# An antibody Fv against a DUF2158 domain-containing protein

The starting design is an antibody Fv that rests all three heavy-chain CDR loops on the strands of a DUF2158 domain-containing protein, while its light chain meets an adjoining loop. Every structure and binding outcome here comes from computation, and none is measured.

Target: MTQASPKAQSAQIVGKVEYREGDGANLVIRPGAVKVQTGLNDVTLSWEDEGTRGSTAIPLNDFKRFVAEGKIKLAA

Starting design: VH: QVQLVQSGAEVKKPGSSVKVSCKASGGTFRTRELNWVRQAPGQGLEWMGGIFPFDDDTNYAQKFQGRVTITADKSTSTAYMELSSLRSEDTAVYYCARIANRRYSPNGEGGVWGQGTTVTVSS VL: QSVLTQPPSASGTPGQRVTISCSGSSSNIGAGSVNWYQQLPGTAPKLLIYDNNKRPSGVPDRFSGSKSGTSASLAISGLQSEDEADYYCAAWDRSIKEIVFGGGIKLTVL

Numbering is sequential along each chain and follows no antibody scheme. Binder residues are called heavy or light.

Heavy T31 and E33 make main-chain hydrogen bonds with target S55 and R53, and heavy F52 lies across the same strand. Charges are complementary: heavy E33 and D57 pair with target R53, and heavy R102 with target D49 and E50. Heavy R103 and Y104 lean on target W47. This design is the initial baseline, the best so far, from which each mutant is made.

## The strand around target R53 and its flanks

The first mutant is heavy R32N + I51F. Heavy R32 rests on target W47 and hydrogen-bonds to Y19 and the S55 backbone, while heavy I51 grazes target R53. Predicted binding is diminished. No reliable pose emerges, but asparagine may lack the reach and charge that arginine supplies.

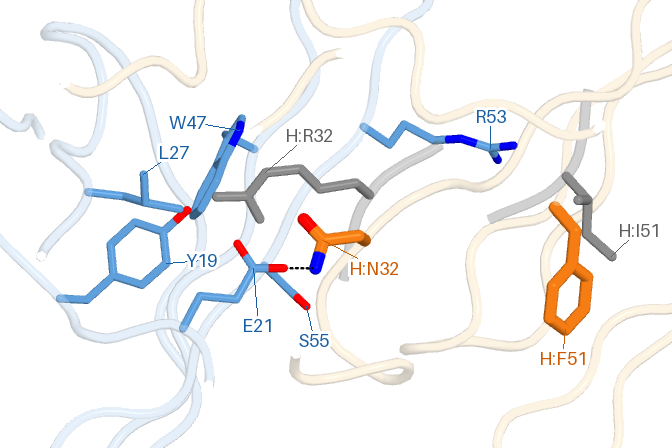
Heavy R32N + I51F is shown with old side chains in gray, new ones in orange and target residues, including Y19, W47 and S55, in blue. Each close-up shows one of several predicted models, with close polar atoms joined by dashes; the text counts only contacts that most of the models share.

In heavy T28L + T31A + F54Y, both threonines originally contact target E21, the second also bonds to S55, and the phenylalanine sits on T44. The computed outcome is flat for binding. Leucine and tyrosine keep their predecessors' partners. Alanine loses E21 but retains the main-chain bond to S55, suggesting that the backbone matters more here than the hydroxyl.

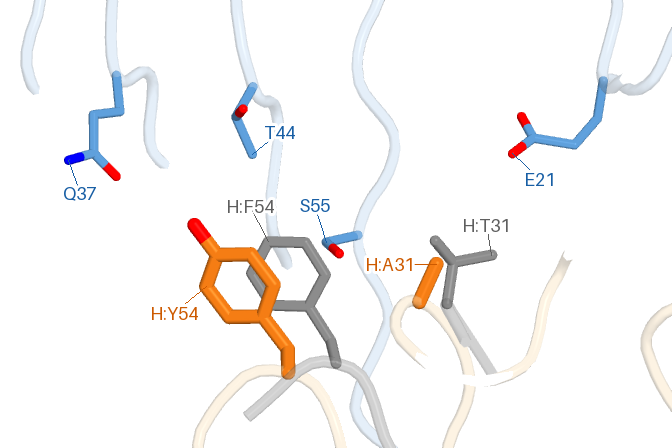
Heavy T31A + F54Y appears beside target E21, Q37, T44 and S55.

Heavy R32A + N101Y replaces the arginine on target W47 and an asparagine that touches target T52 and the D49 backbone. Predicted affinity decreases sharply. The Fv cannot be placed with confidence; lost arginine contacts, crowding by tyrosine, or both could be responsible.

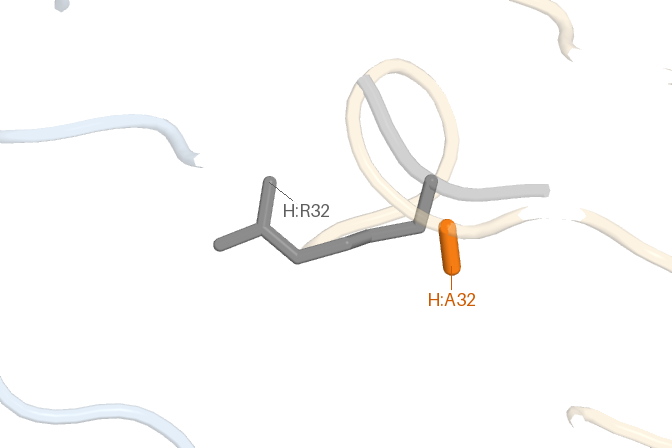
Heavy R32A is shown with the old binder laid onto the new pose and no target residue near enough to draw.

Heavy D57Y + S105I changes a salt-bridge partner of target R53 and a serine that skims target V28 and R30. Judged against the baseline, the modelled hold is looser. The new contacts are uncertain, though tyrosine cannot supply the charge that likely helps secure R53.

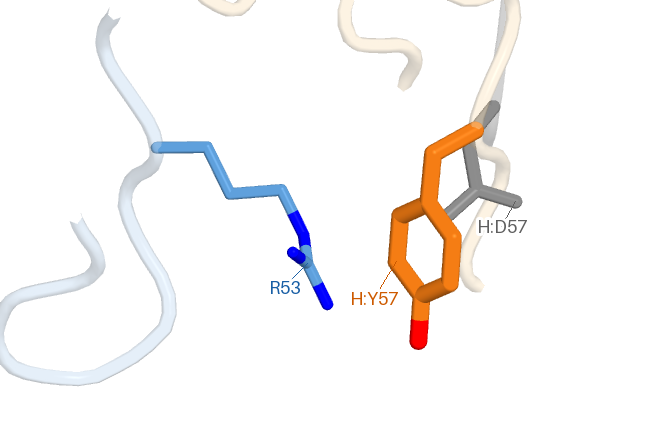
Heavy D57Y is drawn with target R53.

Heavy E33D + E109T + light W92Y alters residues lying, respectively, on target T52 and R53, on L27, and on E50 and G51. Predicted binding is essentially unaffected, and the baseline stays. Aspartate keeps the R53 salt bridge and tyrosine keeps the tryptophan's partners, while threonine leaves L27. Conserving the acid and the aromatic ring may be what preserves the fit.

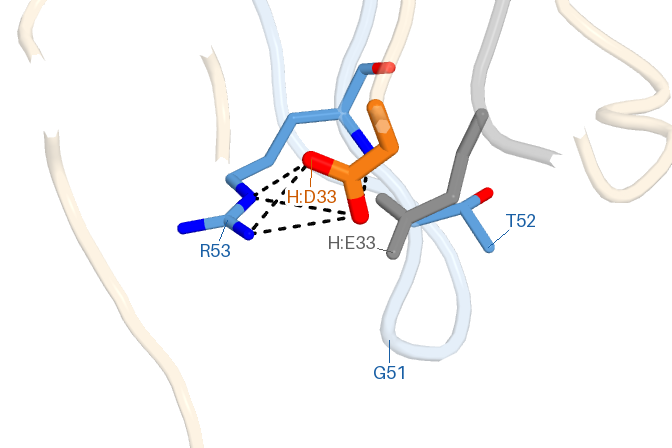
Heavy E33D appears with target G51, T52 and R53.

Heavy T31E + N59L replaces the threonine bonded to target E21 and S55 and an asparagine at the fringe of target G51 and R53. The computed outcome is negative for binding, with no dependable pose. Since alanine is tolerated at heavy 31, glutamate's bulk or its repulsion from target E21 is a likelier cause than the missing hydroxyl.

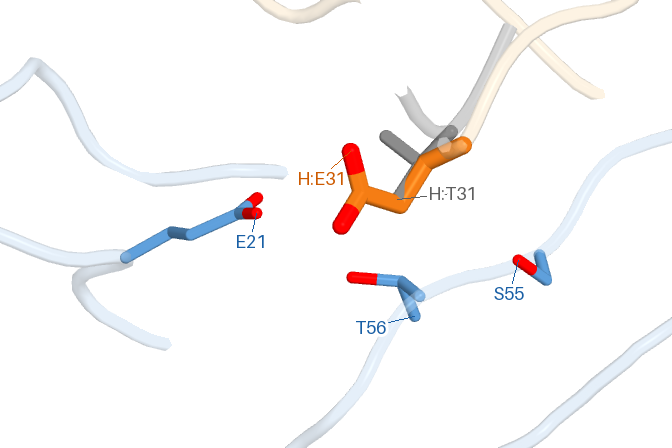
Heavy T31E is shown near target E21, S55 and T56.

In heavy I51D + F52W + light W92H, the original isoleucine brushes target R53, the phenylalanine covers R53 to S55, and the tryptophan covers E50 and G51. Expected affinity falls steeply, and the pose is unresolved. A larger ring may fit the strand poorly, or the new charge may disturb heavy CDR2.

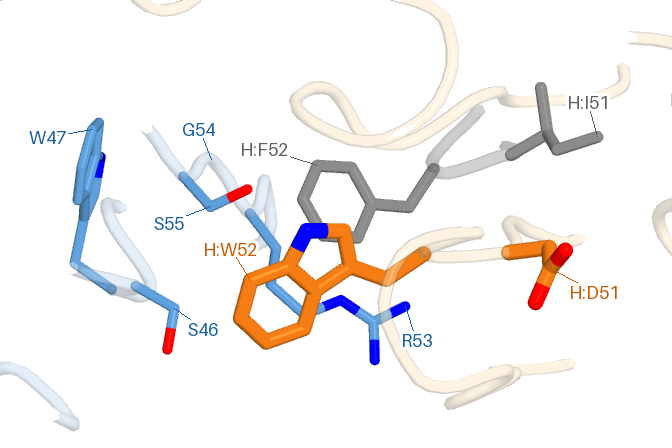
Heavy I51D + F52W is drawn with target S46, W47 and R53 to S55.

## Heavy CDR3 and the aromatic face of heavy CDR2

Heavy Y104R + S105D changes a tyrosine that lies on target W47 and T52 and bonds to R30 and R53, along with the serine near target V28. The modelled hold is looser than the baseline's. No trustworthy contacts result, but charged groups may suit the largely nonpolar surface of W47 poorly.

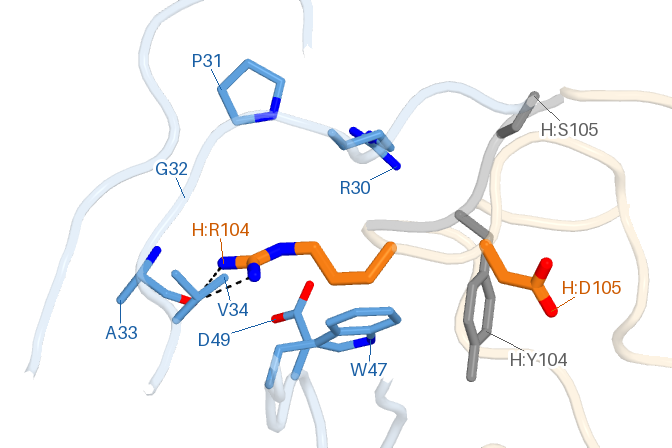
Heavy Y104R + S105D appears with target R30 to V34, W47 and D49.

Heavy F52Q + E109M exchanges the ring over target R53 to S55 and the glutamate on target L27. Predicted binding is greatly diminished, leaving no settled pose. Target G54 has no side chain, so the exposed strand plausibly suits a flat phenyl ring better than a flexible amide.

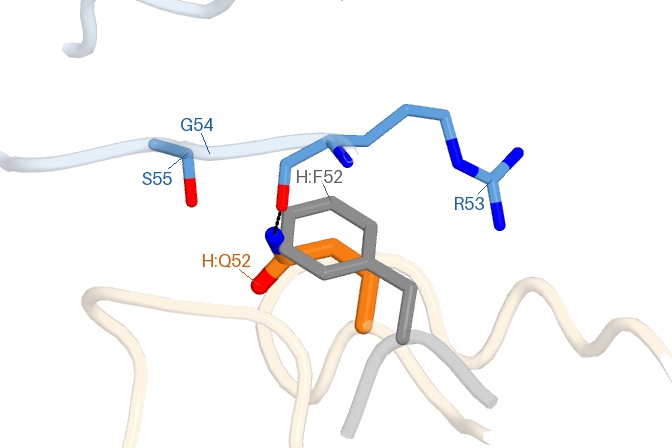
Heavy F52Q is shown with target R53, G54 and S55.

Heavy F52E + N59W replaces the same ring and the asparagine bordering target G51 and R53. The computed outcome is strongly negative for binding, and the placement is unreliable. Tryptophan, glutamine and glutamate at heavy 52 all accompany large losses, which points to phenylalanine's particular fit, although none is tested alone.

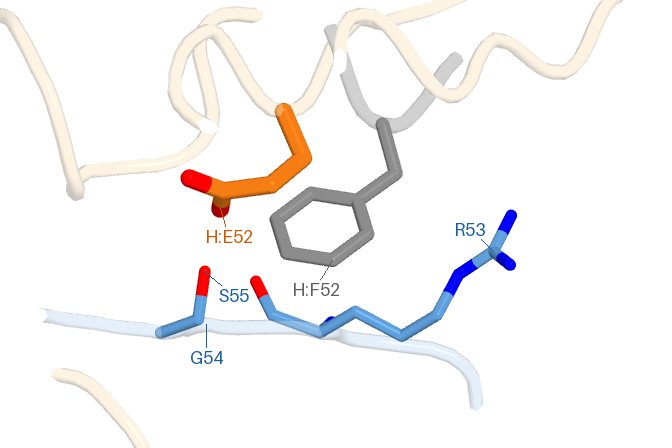
Heavy F52E is drawn beside target R53, G54 and S55.

In heavy R103Y + light W92N, the original arginine bonds to the backbone of target R30 and A33 and lies along G32, W47 and D49. The tryptophan covers target E50 and G51. Predicted affinity decreases greatly, with no convincing pose. Tyrosine probably cannot reproduce arginine's spread of hydrogen bonds, and asparagine offers less packing surface than tryptophan.

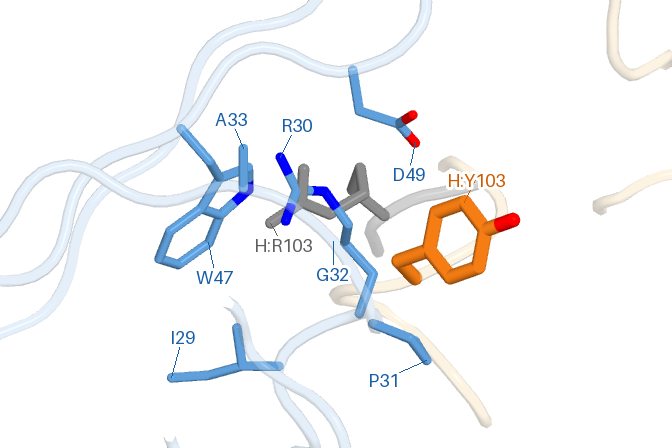
Heavy R103Y appears with target I29 to A33, W47 and D49.

Heavy R32Q + T58A + P106A alters the arginine contacting target Y19, W47 and S55, plus residues that only graze target R53 and R30. Against the baseline, the expected hold is looser. The geometry is uncertain, but even a long neutral amide seems a poor substitute for heavy R32.

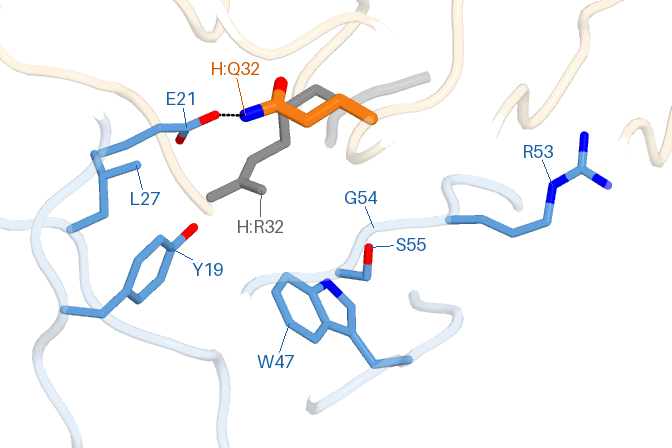
Heavy R32Q is shown among target residues including Y19, E21, W47 and S55.

Heavy F54H + N59D changes the ring on target T44 and the asparagine near target G51 and R53. Predicted binding is diminished, and no clear pose forms. Tyrosine is tolerated at heavy 54, so histidine may be too small or polar. However, every mutant altering heavy N59 also loses ground.

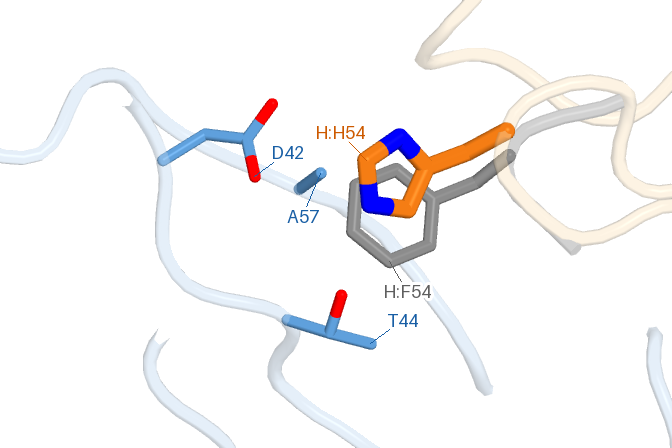
Heavy F54H is drawn with target D42, T44 and A57, with the old binder laid onto the new pose.

## The edges at target E21 and E50

Heavy T28N + E33D + P106N replaces the threonine on target E21, the glutamate paired with R53 and the proline skimming R30. The computed outcome is positive for binding, and all three edits enter the baseline.

Heavy D33 keeps the salt bridge and now packs against target R53, though a main-chain bond lapses. Heavy N28 has no stable partner, and heavy N106 only brushes target N26 and L27. Nearby, heavy S105 settles on target V28 and heavy N101 gains a bond to target D49. Because E33D also occurs in a neutral mutant, removing the proline may help by letting CDR3 adjust, but no edit is isolated.

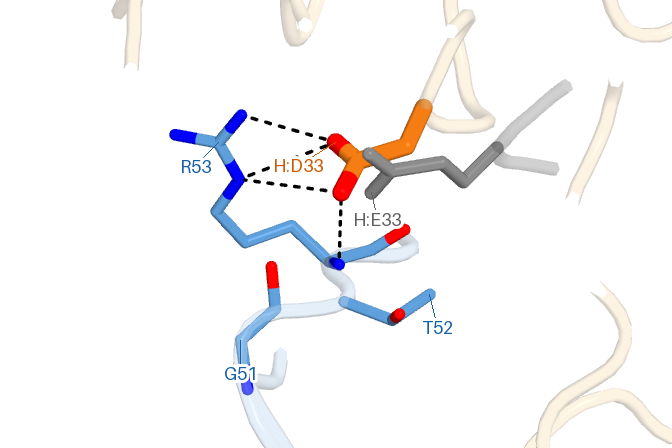
Heavy E33D is shown beside target G51, T52 and R53.

Light A31R + S33K changes an alanine grazing target E50 and a serine whose backbone bonds to it. Judged against the new baseline, the modelled hold is looser. Both basic residues scarcely reach E50, and the serine's bond disappears. Opposite charge apparently gives little without the geometry for a salt bridge.

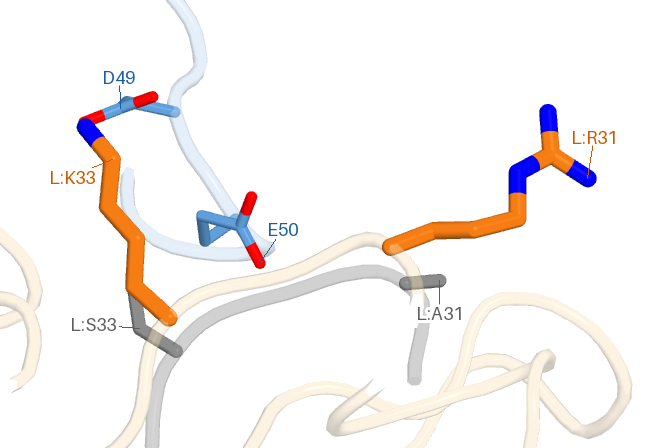
Light A31R + S33K appears with target D49 and E50.

Heavy R32Y + light G32Q replaces the arginine, here bonded to the target S55 backbone, and a glycine close to target E50. Predicted binding is severely diminished. With no credible pose, contacts cannot explain the loss, though it fits the other heavy R32 replacements.

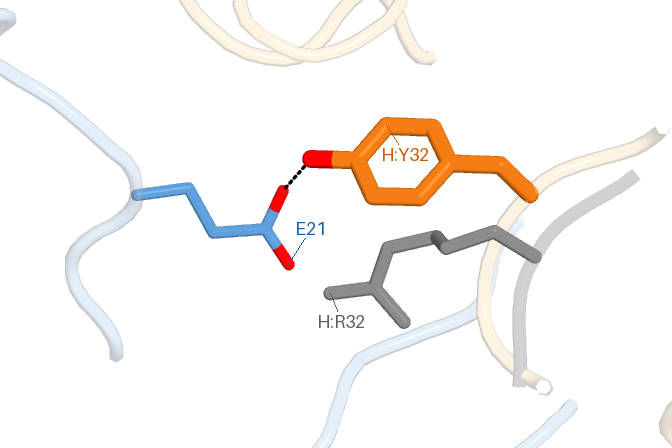
Heavy R32Y is shown near target E21, with the old binder laid onto the new pose.

## The surface around target W47

In heavy N101D + Y104L, both original residues rest on target T52, with the asparagine bonding to D49 and the tyrosine to the R53 backbone. The computed outcome is strongly positive for binding, and both edits join the baseline.

Heavy D101 hydrogen-bonds to target W47 and stays on T52. Heavy L104 nestles against target I29 and W47, its backbone bonding to R30. In CDR1, heavy N28 and R32 engage target E21, and heavy D33 regains its main-chain bond to R53. Leucine probably suits the nonpolar patch while aspartate accepts a bond from the indole NH, but their contributions cannot be separated.

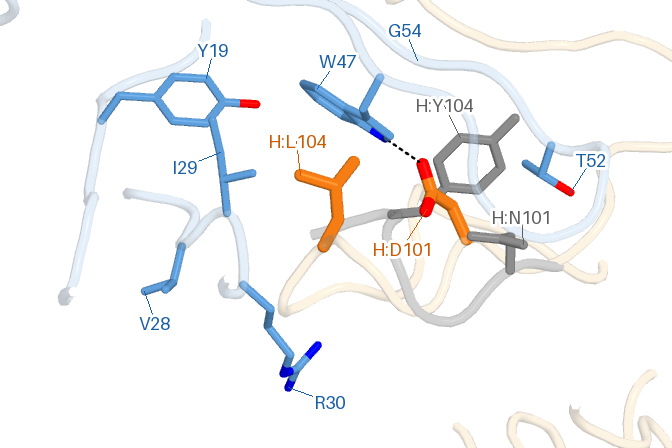
Heavy N101D + Y104L is drawn with target residues including I29, R30, W47 and T52.

Heavy A100Q + R103D + S105W changes an alanine brushing target T52, the arginine bonded to the backbone of R30, G32 and A33, and a serine now paired with the V28 main chain. Predicted affinity decreases sharply. Heavy Q100 bonds through its backbone to target T52 and heavy D103 bonds to W47, but the arginine's network vanishes and heavy W105 finds no lasting partner. Heavy D101 loses target W47, and heavy N28 and R32 lose E21. Charge reversal and added bulk likely unseat the loop.

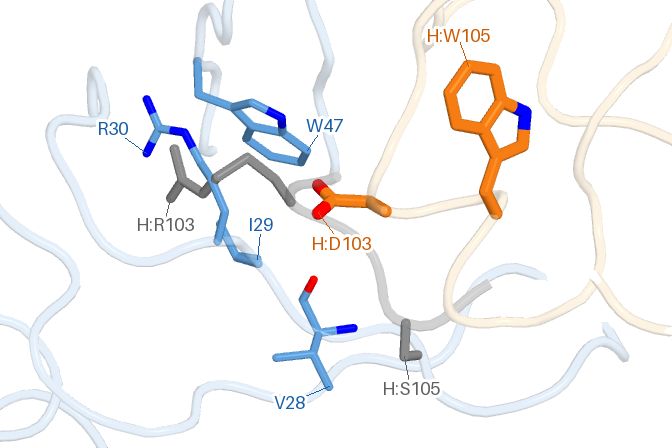
Heavy R103D + S105W appears with target V28, I29, R30 and W47, with the old binder laid onto the new pose.

## The interface as a whole

The best design carries heavy T28N + E33D + N101D + Y104L + P106N and an unchanged light chain. It is predicted to bind far better than the start, with moderate confidence in the modelled interface.

Final design: VH: QVQLVQSGAEVKKPGSSVKVSCKASGGNFRTRDLNWVRQAPGQGLEWMGGIFPFDDDTNYAQKFQGRVTITADKSTSTAYMELSSLRSEDTAVYYCARIADRRLSNNGEGGVWGQGTTVTVSS VL: QSVLTQPPSASGTPGQRVTISCSGSSSNIGAGSVNWYQQLPGTAPKLLIYDNNKRPSGVPDRFSGSKSGTSASLAISGLQSEDEADYYCAAWDRSIKEIVFGGGIKLTVL

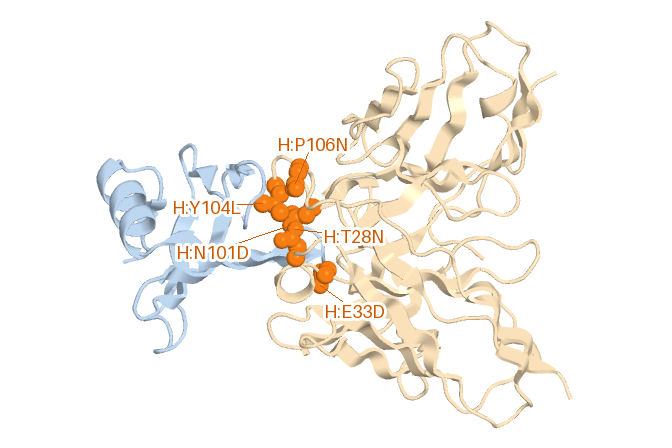
The final complex shows the target in pale blue, the binder in pale orange and side chains that differ from the start as orange spheres.

The predictions favor a binder that grips two stretches of target backbone. Along target T52 to S55, this means main-chain pairing from heavy 31 and 33, arginine at heavy 32, phenylalanine at heavy 52, and acids at heavy 33 and 57 around target R53. Heavy 54 accepts phenylalanine or tyrosine against target T44.

Along target V28 to A33 and neighbouring W47, they favor aspartate at heavy 101 together with leucine at 104, arginine at 103 and a small serine at 105. Heavy R102 and a tryptophan or tyrosine at light 92 cover the target's E50 loop.

Because every mutant combines edits, the cautions are inferences. The predictions weigh against replacing heavy R32, F52 or R103, placing glutamate at heavy 31, adding bulk or charge at heavy 105, and putting long basic side chains in light CDR1 merely because an acid lies nearby.